The starting design was a 74-residue minibinder that laid a four-stranded sheet against the bacterial response regulator Rcp1.

Target sequence: MPNSKRPIVILIADDDAEDRMLIHEALDESRLKNQIQFVENGEELMDYLHNRGKYSKREEYPTPGLILLDLNMPKKDGREALKEIKSDDHLRLIPIVVLTTSKAEEDILRTYDLGVSSFITKPVTFSALVDVMKTLSKYWFEIVELPPTQ

Starting binder sequence: ELHYSDNFLPVDENRLLAITVAYYNGRAVVRLKMFELEDGVLSLEDEEELEGAENMSFDEAVEEAIRRAKEEYQ

Predicted complex (target, then binder):
């Protein structure tokens, strides 16, 4: 199998332009070279994942290997989108991390039994992405090493 | 009723295992995805479905998936 290892696309769903700009800047400053795609609402998220409309060219909008999801999005509630993703035979196997604004919000979201155990508190930085994978040991620090927070 | 869980387990300095469990209509599906970071690129190296999970409850499938991953990779 000549191409058993494939770079993943990371899809970030967040409706706040300032959040998206901050995430983009933080990832540009990091050593992470993966393709990052953004969607601005739940409707766009589902269109992307199903390759509909402006996302119809799969080569330009590949299926993500990881989704970062802000549940507070317009047009389609992020919780509705999450349920649809996890009900789909193909999409449900894509790991999802939920974006929150605080630990208090995370605690509230956990009470909804969303089935998500991984959360990132915004702002999303490369080091925060590393931290959300909580399971990262000292072995992972080298792969996600970032400049000190400025 | 639909239940799901996503967990991550570091395997070594360059590899991270994503454990995804989905439960629907009395059937659990457990997918293990090995991610590798090389030269700043996160790639999907391998994936497999955990056999025998389809007859488990959701909680049993999550616990079994994490247990097996830890035994094999830690």
């Amino acid at each position: 199998m000549p191409n058993s290892k494939r770079p993943i696309v990371i899809l970030i769903a967040d409706d706040d332009a300032e959040d998206r700009m901050l995430i983009h800047e933080a990832l540009d400053e990091s050593r992470l070279k993966n393709q990052i795609q953004f969607v601005e609402n739940g409707e766009e998220l589902m269109d992307y994942l199903h390759n509909r409309g402006k996302y119809s060219k799969r080569e330009e909008y590949p299926t993500p290997g990881l989704i970062l999801l802000d549940l507070n999005m317009p047009k389609k509630d992020g919780r509705e989108a999450l349920k649809e993703i996890k009900s789909d035979d193909h999409l449900r196997l894509i790991p999802i991390v939920v974006l929150t604004t605080s630990k208090a919000e995370e605690d509230i979201l956990r009470t909804y039994d969303l089935g998500v155990s991984s959360f990132i508190t915004k702002p999303v930085t490369f080091s925060a992405l590393v931290d959300v994978m909580k399971t990262l040991s000292k072995y992972w620090f080298e792969i996600v090493e970032l400049p000190p927070t400025q | 009723e639909l239940h799901y869980s996503d967990n991550f387990l570091p395997v070594d300095e360059n590899r991270l295992l994503a454990i995804t469990v989905a439960y629907y209509n009395g059937r659990a599906v457990v997918r293990l995805k090995m991610f590798e970071l090389e030269d700043g690129v996160l790639s999907l190296e391998d994936e497999e479905e955990l056999e025998g999970a389809e007859n488990m409850s959701f909680d049993e499938a999550v616990e079994e998936a994490i247990r097996r991953a830890k035994e094999e990779y830690q």

On the binder's first strand, Asp6 formed a salt bridge with target Lys86, and Phe8 rested on target Pro95, Val97 and Ser118. The middle strands covered target Arg92, Leu93 and Pro95, while the fourth paired backbone to backbone with target Arg6 and Ile8. All structures and outcomes here were computed, and none was measured.

## Mutant 1: Asp6Gln

The prediction for Asp6Gln was an improvement. This first-strand position gave up its salt bridge with target Lys86, kept its hydrogen bonds to target Ile96 and Ser117, and added contact with target Pro95 and a backbone pairing with Gly115. The longer, neutral amide probably suited this stretch of exposed backbone better. The mutant became the current lead.

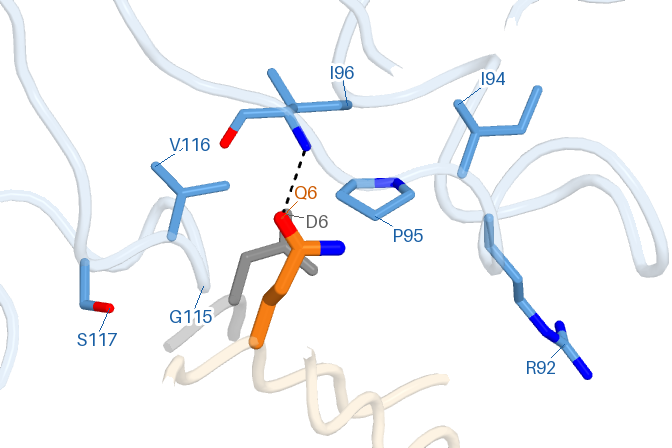
Asp6Gln, with the old side chain gray, the new one orange, and target residues including Pro95, Ile96, Gly115 and Ser117 blue. These views use one predicted model apiece and draw its polar contacts as dashes; some don't hold up in repeat predictions, and the text doesn't count them.

## Mutant 2: Phe8Ala/Leu9Val/Ser43Asn/Lys70Arg

The Phe8Ala/Leu9Val/Ser43Asn/Lys70Arg variant showed far poorer predicted binding than the current lead, and could not be placed reliably. Removing the Phe8 ring from target Pro95 and Ser118 was a likely cause, though not isolated. Binder Ser43 had also touched target Lys5 and Arg6, whereas Leu9 and Lys70 had made little or no contact.

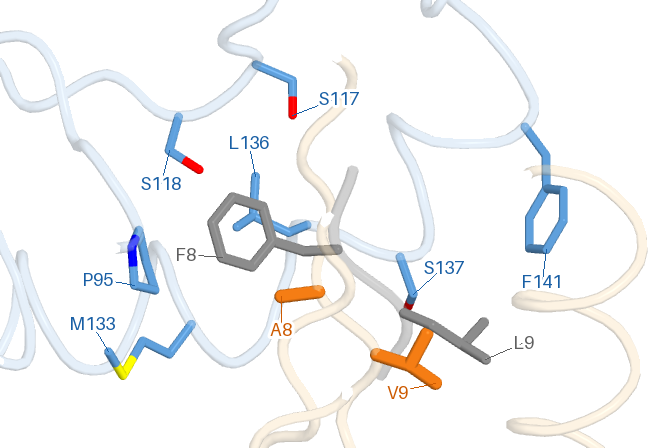
Phe8Ala and Leu9Val beside target Pro95, Ser118 and Phe141.

## Mutant 3: Glu36His

Our model estimated that Glu36His diminished binding, leaving the binder's position uncertain. Glu36, on the third strand, had formed a salt bridge with target Lys5, which a mostly neutral histidine would probably not maintain.

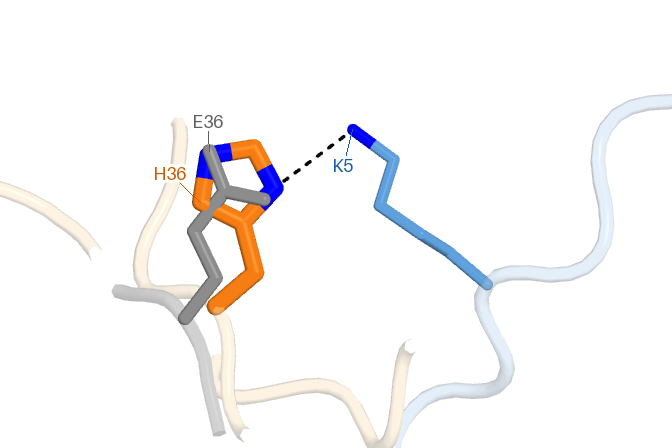
Glu36His beside target Lys5.

## Mutant 4: Tyr4Phe

In simulations of the complex, Tyr4Phe was predicted to bind less favorably than the current lead, with no dependable placement. First-strand Tyr4 had lain against target Lys86, Arg92 and Gly115 and hydrogen-bonded to the Arg92 backbone. Phenylalanine lacks the hydroxyl for that bond, which may have mattered in this setting.

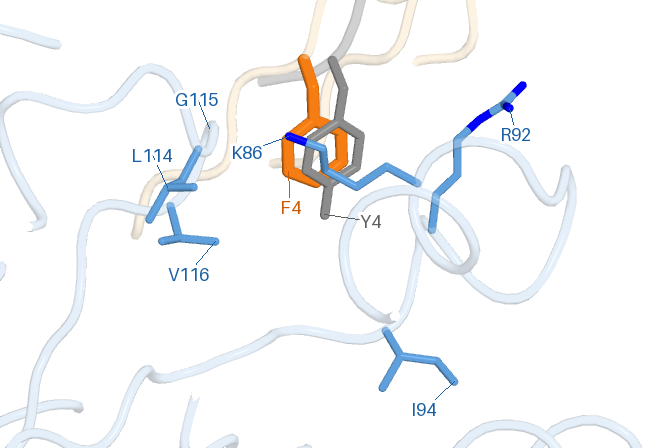
Tyr4Phe among target Lys86, Arg92 and Gly115.

## Mutant 5: Leu42Asn

The computed result for Leu42Asn was a large setback, and the arrangement of the complex was unresolved. Leu42 had joined the fourth strand to target Ile8 through both backbone pairing and side-chain contact. A polar amide was presumably a poor partner for that hydrophobic residue.

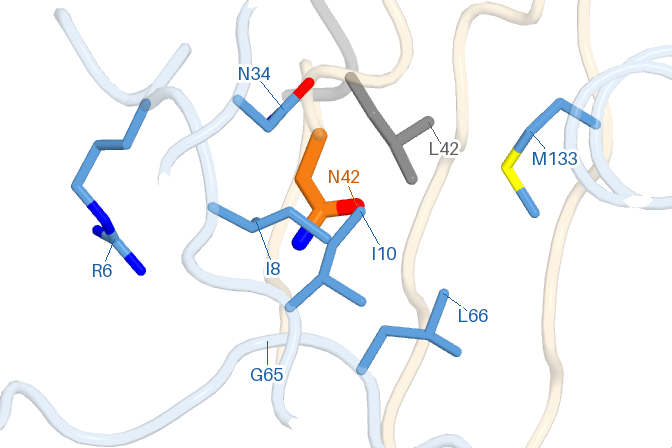
Leu42Asn, laid onto the earlier design's pose, near target Ile8, Asn34 and Met133.

## Mutant 6: Ala22Ser

The Ala22Ser variant showed poorer predicted binding and no trustworthy fit. Second-strand Ala22 had sat against target Arg92. An added hydroxyl may have been costly to bury there without a hydrogen-bond partner.

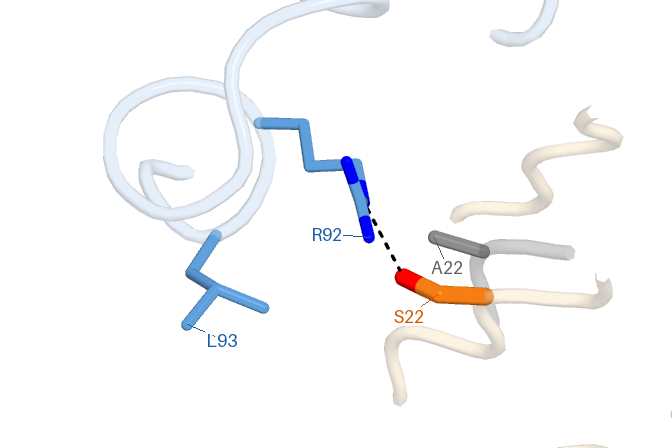
Ala22Ser beside target Arg92 and Leu93.

## Mutant 7: Gly40Ala

Our model estimated that Gly40Ala greatly diminished binding, and it could not settle on a placement. Gly40, in the loop before the fourth strand, had paired with the backbone of target Lys33. Glycine permits turns and close approaches that other residues resist, so even a methyl group may have disrupted this loop.

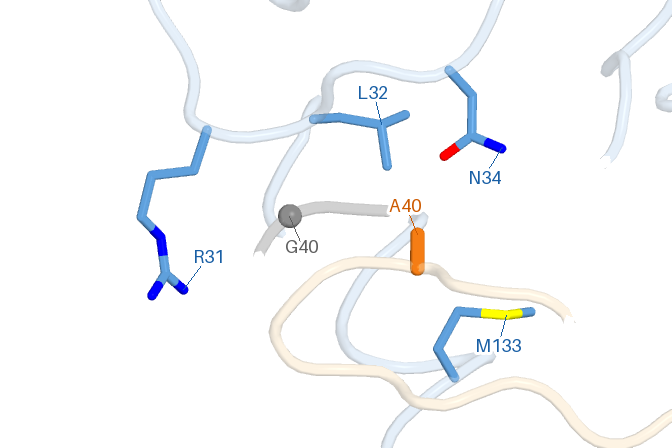
Gly40Ala, overlaid on the earlier pose, near target Arg31, Leu32 and Asn34.

## Mutant 8: Glu13Leu/Lys33Ala/Leu42Ala/Leu44Ile

In simulations, Glu13Leu/Lys33Ala/Leu42Ala/Leu44Ile had far less favorable computed binding than the current lead and lacked a reliable orientation. The alanines removed side chains that had engaged target Leu93 (binder Lys33) and target Ile8 (binder Leu42). Either loss could have contributed. Binder Leu44 had bonded to target Arg6 through its backbone, and Glu13 had only grazed target Lys134.

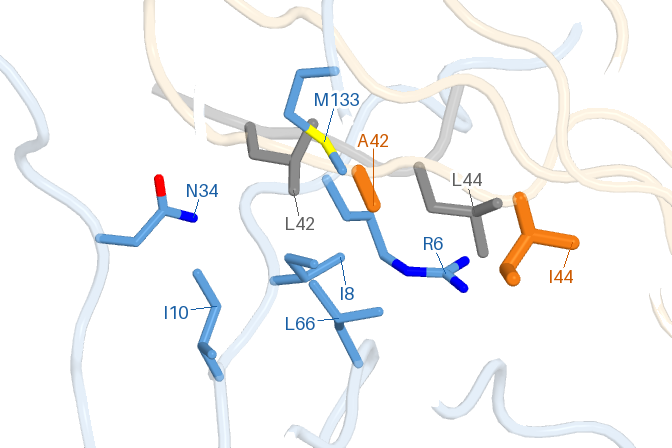
Leu42Ala and Leu44Ile, overlaid on the earlier pose, near target Arg6, Ile8 and Asn34.

## Mutant 9: Thr20Tyr

Thr20Tyr was predicted to be a large setback, and no credible complex emerged. Compact Thr20, on the second strand, had fitted against target Leu93. A tyrosine ring probably needed more room than this spot offered.

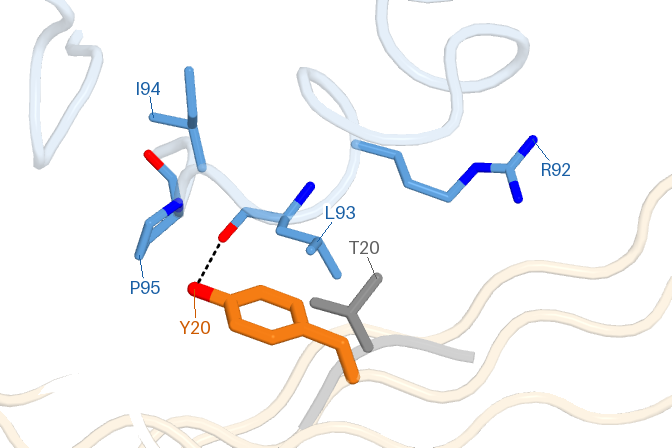
Thr20Tyr beside target Arg92, Leu93 and Pro95.

## Mutant 10: Ser5Arg

The Ser5Arg variant showed better predicted binding. First-strand Ser5 had only brushed target Gly115, whereas arginine reached target Trp140, and binder Phe8 regained contact with target Val97. Arginine's flat, charged tip suits aromatic rings, which may explain the gain. Ser5Arg joined Asp6Gln in the current lead.

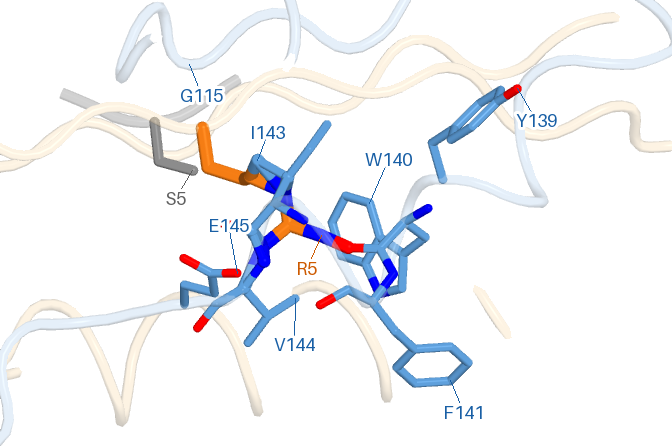
Ser5Arg near target Gly115 and Trp140.

## Mutant 11: Tyr4Phe/Lys33Arg/Phe35Val/Asp39Tyr

Our model estimated that Tyr4Phe/Lys33Arg/Phe35Val/Asp39Tyr sharply diminished binding, leaving the new contacts unknown. Third-strand Phe35 had spanned target Ile8 and Pro95, and valine may have been too short to do so. The cause was not isolated, since binder Tyr4, Lys33 and Asp39 had all engaged the target too.

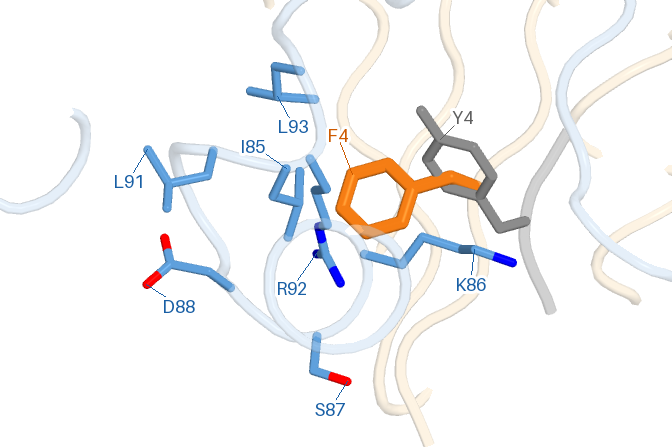
Tyr4Phe, overlaid on the earlier pose, near target Lys86, Ser87 and Arg92.

## Mutant 12: His3Asn/Tyr4Phe/Ala18Val/Arg31Met

In simulations, His3Asn/Tyr4Phe/Ala18Val/Arg31Met was predicted to bind far more favorably than the current lead. Binder position 3 still made no steady contact, and the others kept their target partners: Lys86, Arg92 and Gly115 for Phe4, Pro95 for Val18, and Leu93 for Met31. Elsewhere, binder Glu47 gained a salt bridge with target Arg6, while binder Arg5 and Asn7 left target Trp140 and Asn7 lost its bond to target Ser117.

Valine and methionine, on the middle strands, plausibly covered the nonpolar Pro95 and Leu93 better, but no single replacement can take the credit. Tyr4Phe alone had been unfavorable earlier, although the tyrosine's hydrogen bond was already absent by this stage. All four replacements were carried forward.

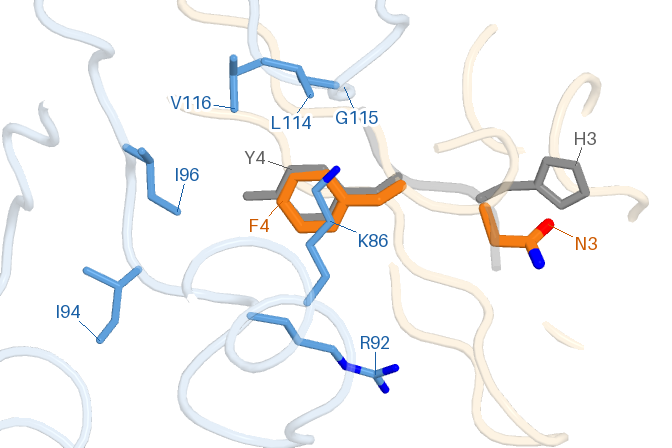
Tyr4Phe and His3Asn with target Lys86, Arg92 and Gly115.

## Mutant 13: Phe8Leu

The prediction for Phe8Leu was a large setback. In the current lead, Phe8 nestled among target Pro95, Val97, Ser118, Val132 and Leu136, but leucine only skimmed this pocket. Hydrophobicity alone was apparently insufficient without the ring's reach and breadth.

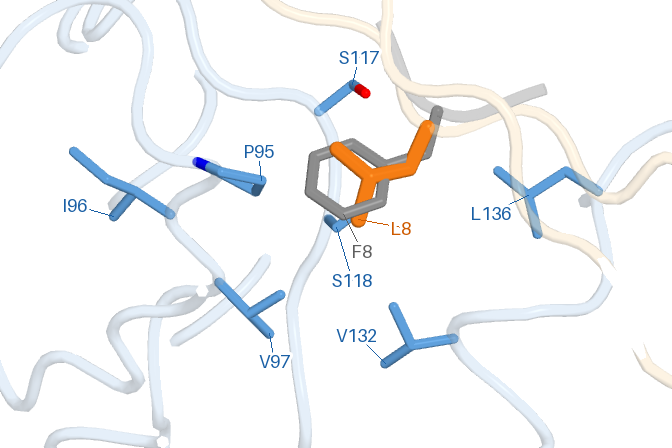
Phe8Leu among target Pro95, Val97, Ser118, Val132 and Leu136.

## Mutant 14: Arg5Glu/Phe8Val/Pro10Lys/Glu45Val

The Arg5Glu/Phe8Val/Pro10Lys/Glu45Val variant showed far poorer predicted binding. Val8 met target Met133, Leu136 and Ser137 but lost most of the ring's pocket. Lys10 put a positive charge near target Lys134, where proline had rested. Both effects probably hurt, while Glu5 stayed peripheral and Val45 retained contact with target Lys5.

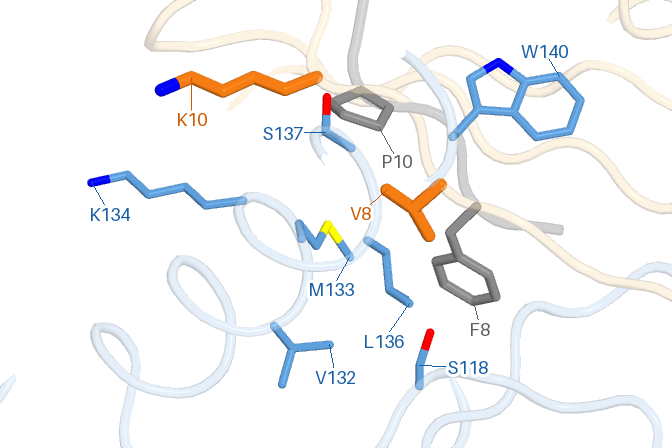
Phe8Val and Pro10Lys near target Met133, Lys134, Leu136 and Ser137.

## Mutant 15: Phe8Val

Our model estimated that Phe8Val alone greatly diminished binding, and it gave no firm placement. As with leucine, the smaller side chain presumably left the pocket around target Val97 underfilled.

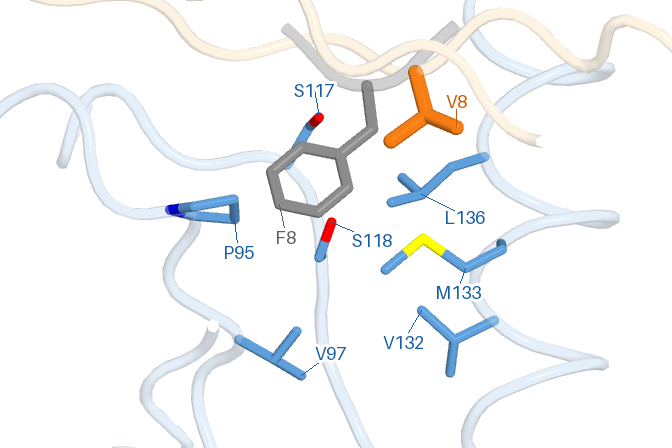
Phe8Val among target Pro95, Val97, Val132 and Leu136.

## Mutant 16: Leu42Tyr

In simulations, Leu42Tyr had far less favorable predicted binding than the current lead. Tyrosine preserved the backbone bonds and the contact with target Ile8, but exchanged target Met133 for Leu32. Binder Phe8 also lost target Val132, and binder Tyr24 lost target Ser87. The bulkier, more polar side chain may have shifted how the sheet sat.

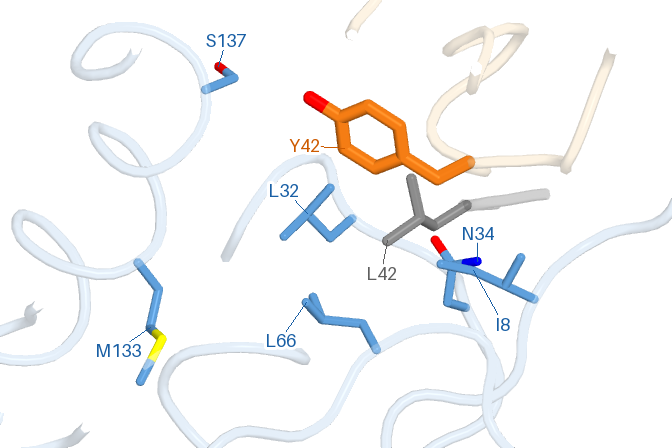
Leu42Tyr near target Ile8, Leu32 and Met133.

## Mutant 17: Gly40Asp

The computed result for Gly40Asp was a large setback, with no convincing bound arrangement. Like the alanine mutant, it suggested that the loop pairing with target Lys33 needed glycine's flexibility or small size.

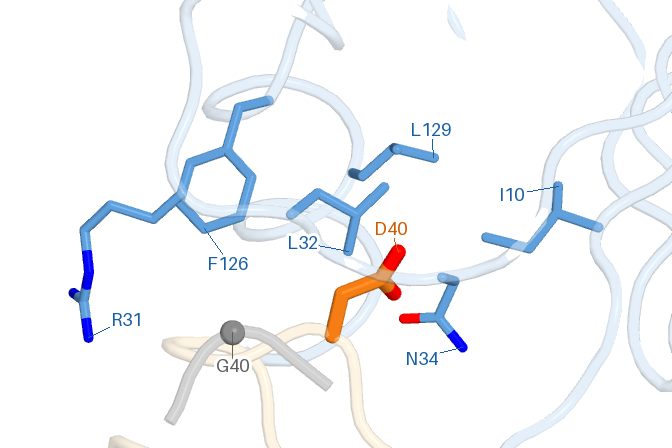
Gly40Asp, overlaid on the earlier pose, near target Arg31, Leu32 and Asn34.

## What the target wanted

The best design was mutant 12, carrying His3Asn/Tyr4Phe/Ser5Arg/Asp6Gln/Ala18Val/Arg31Met. It was predicted to bind far better than the start, with a confidently modelled interface.

Final binder sequence: ELNFRQNFLPVDENRLLVITVAYYNGRAVVMLKMFELEDGVLSLEDEEELEGAENMSFDEAVEEAIRRAKEEYQ

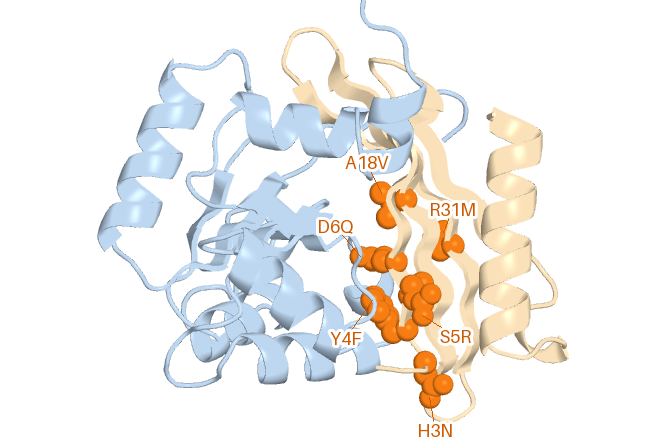
The whole final complex, with the target pale blue, the binder pale orange and side chains that differ from the start as orange spheres.

On the binder's first strand, the predictions favored phenylalanine at position 8 for the pocket around target Val97, and glutamine at 6 for the target backbone near Ile96. Arginine at 5 helped, though its contact with target Trp140 did not persist. Over target Arg92 to Pro95, they favored compact Thr20 and Ala22 and, as part of a combined change, nonpolar Val18 and Met31. Toward the sheet's other edge, they favored acidic Glu36 opposite target Lys5, glycine at 40, and leucine at 42 against target Ile8.

The predictions argued against shrinking binder Phe8, adding bulk at 20 or a hydroxyl at 22, removing the charge at 36, giving 40 any of the side chains tried, or making 42 polar or aromatic. Phenylalanine at 4 was favored only in combination with the other replacements of mutant 12.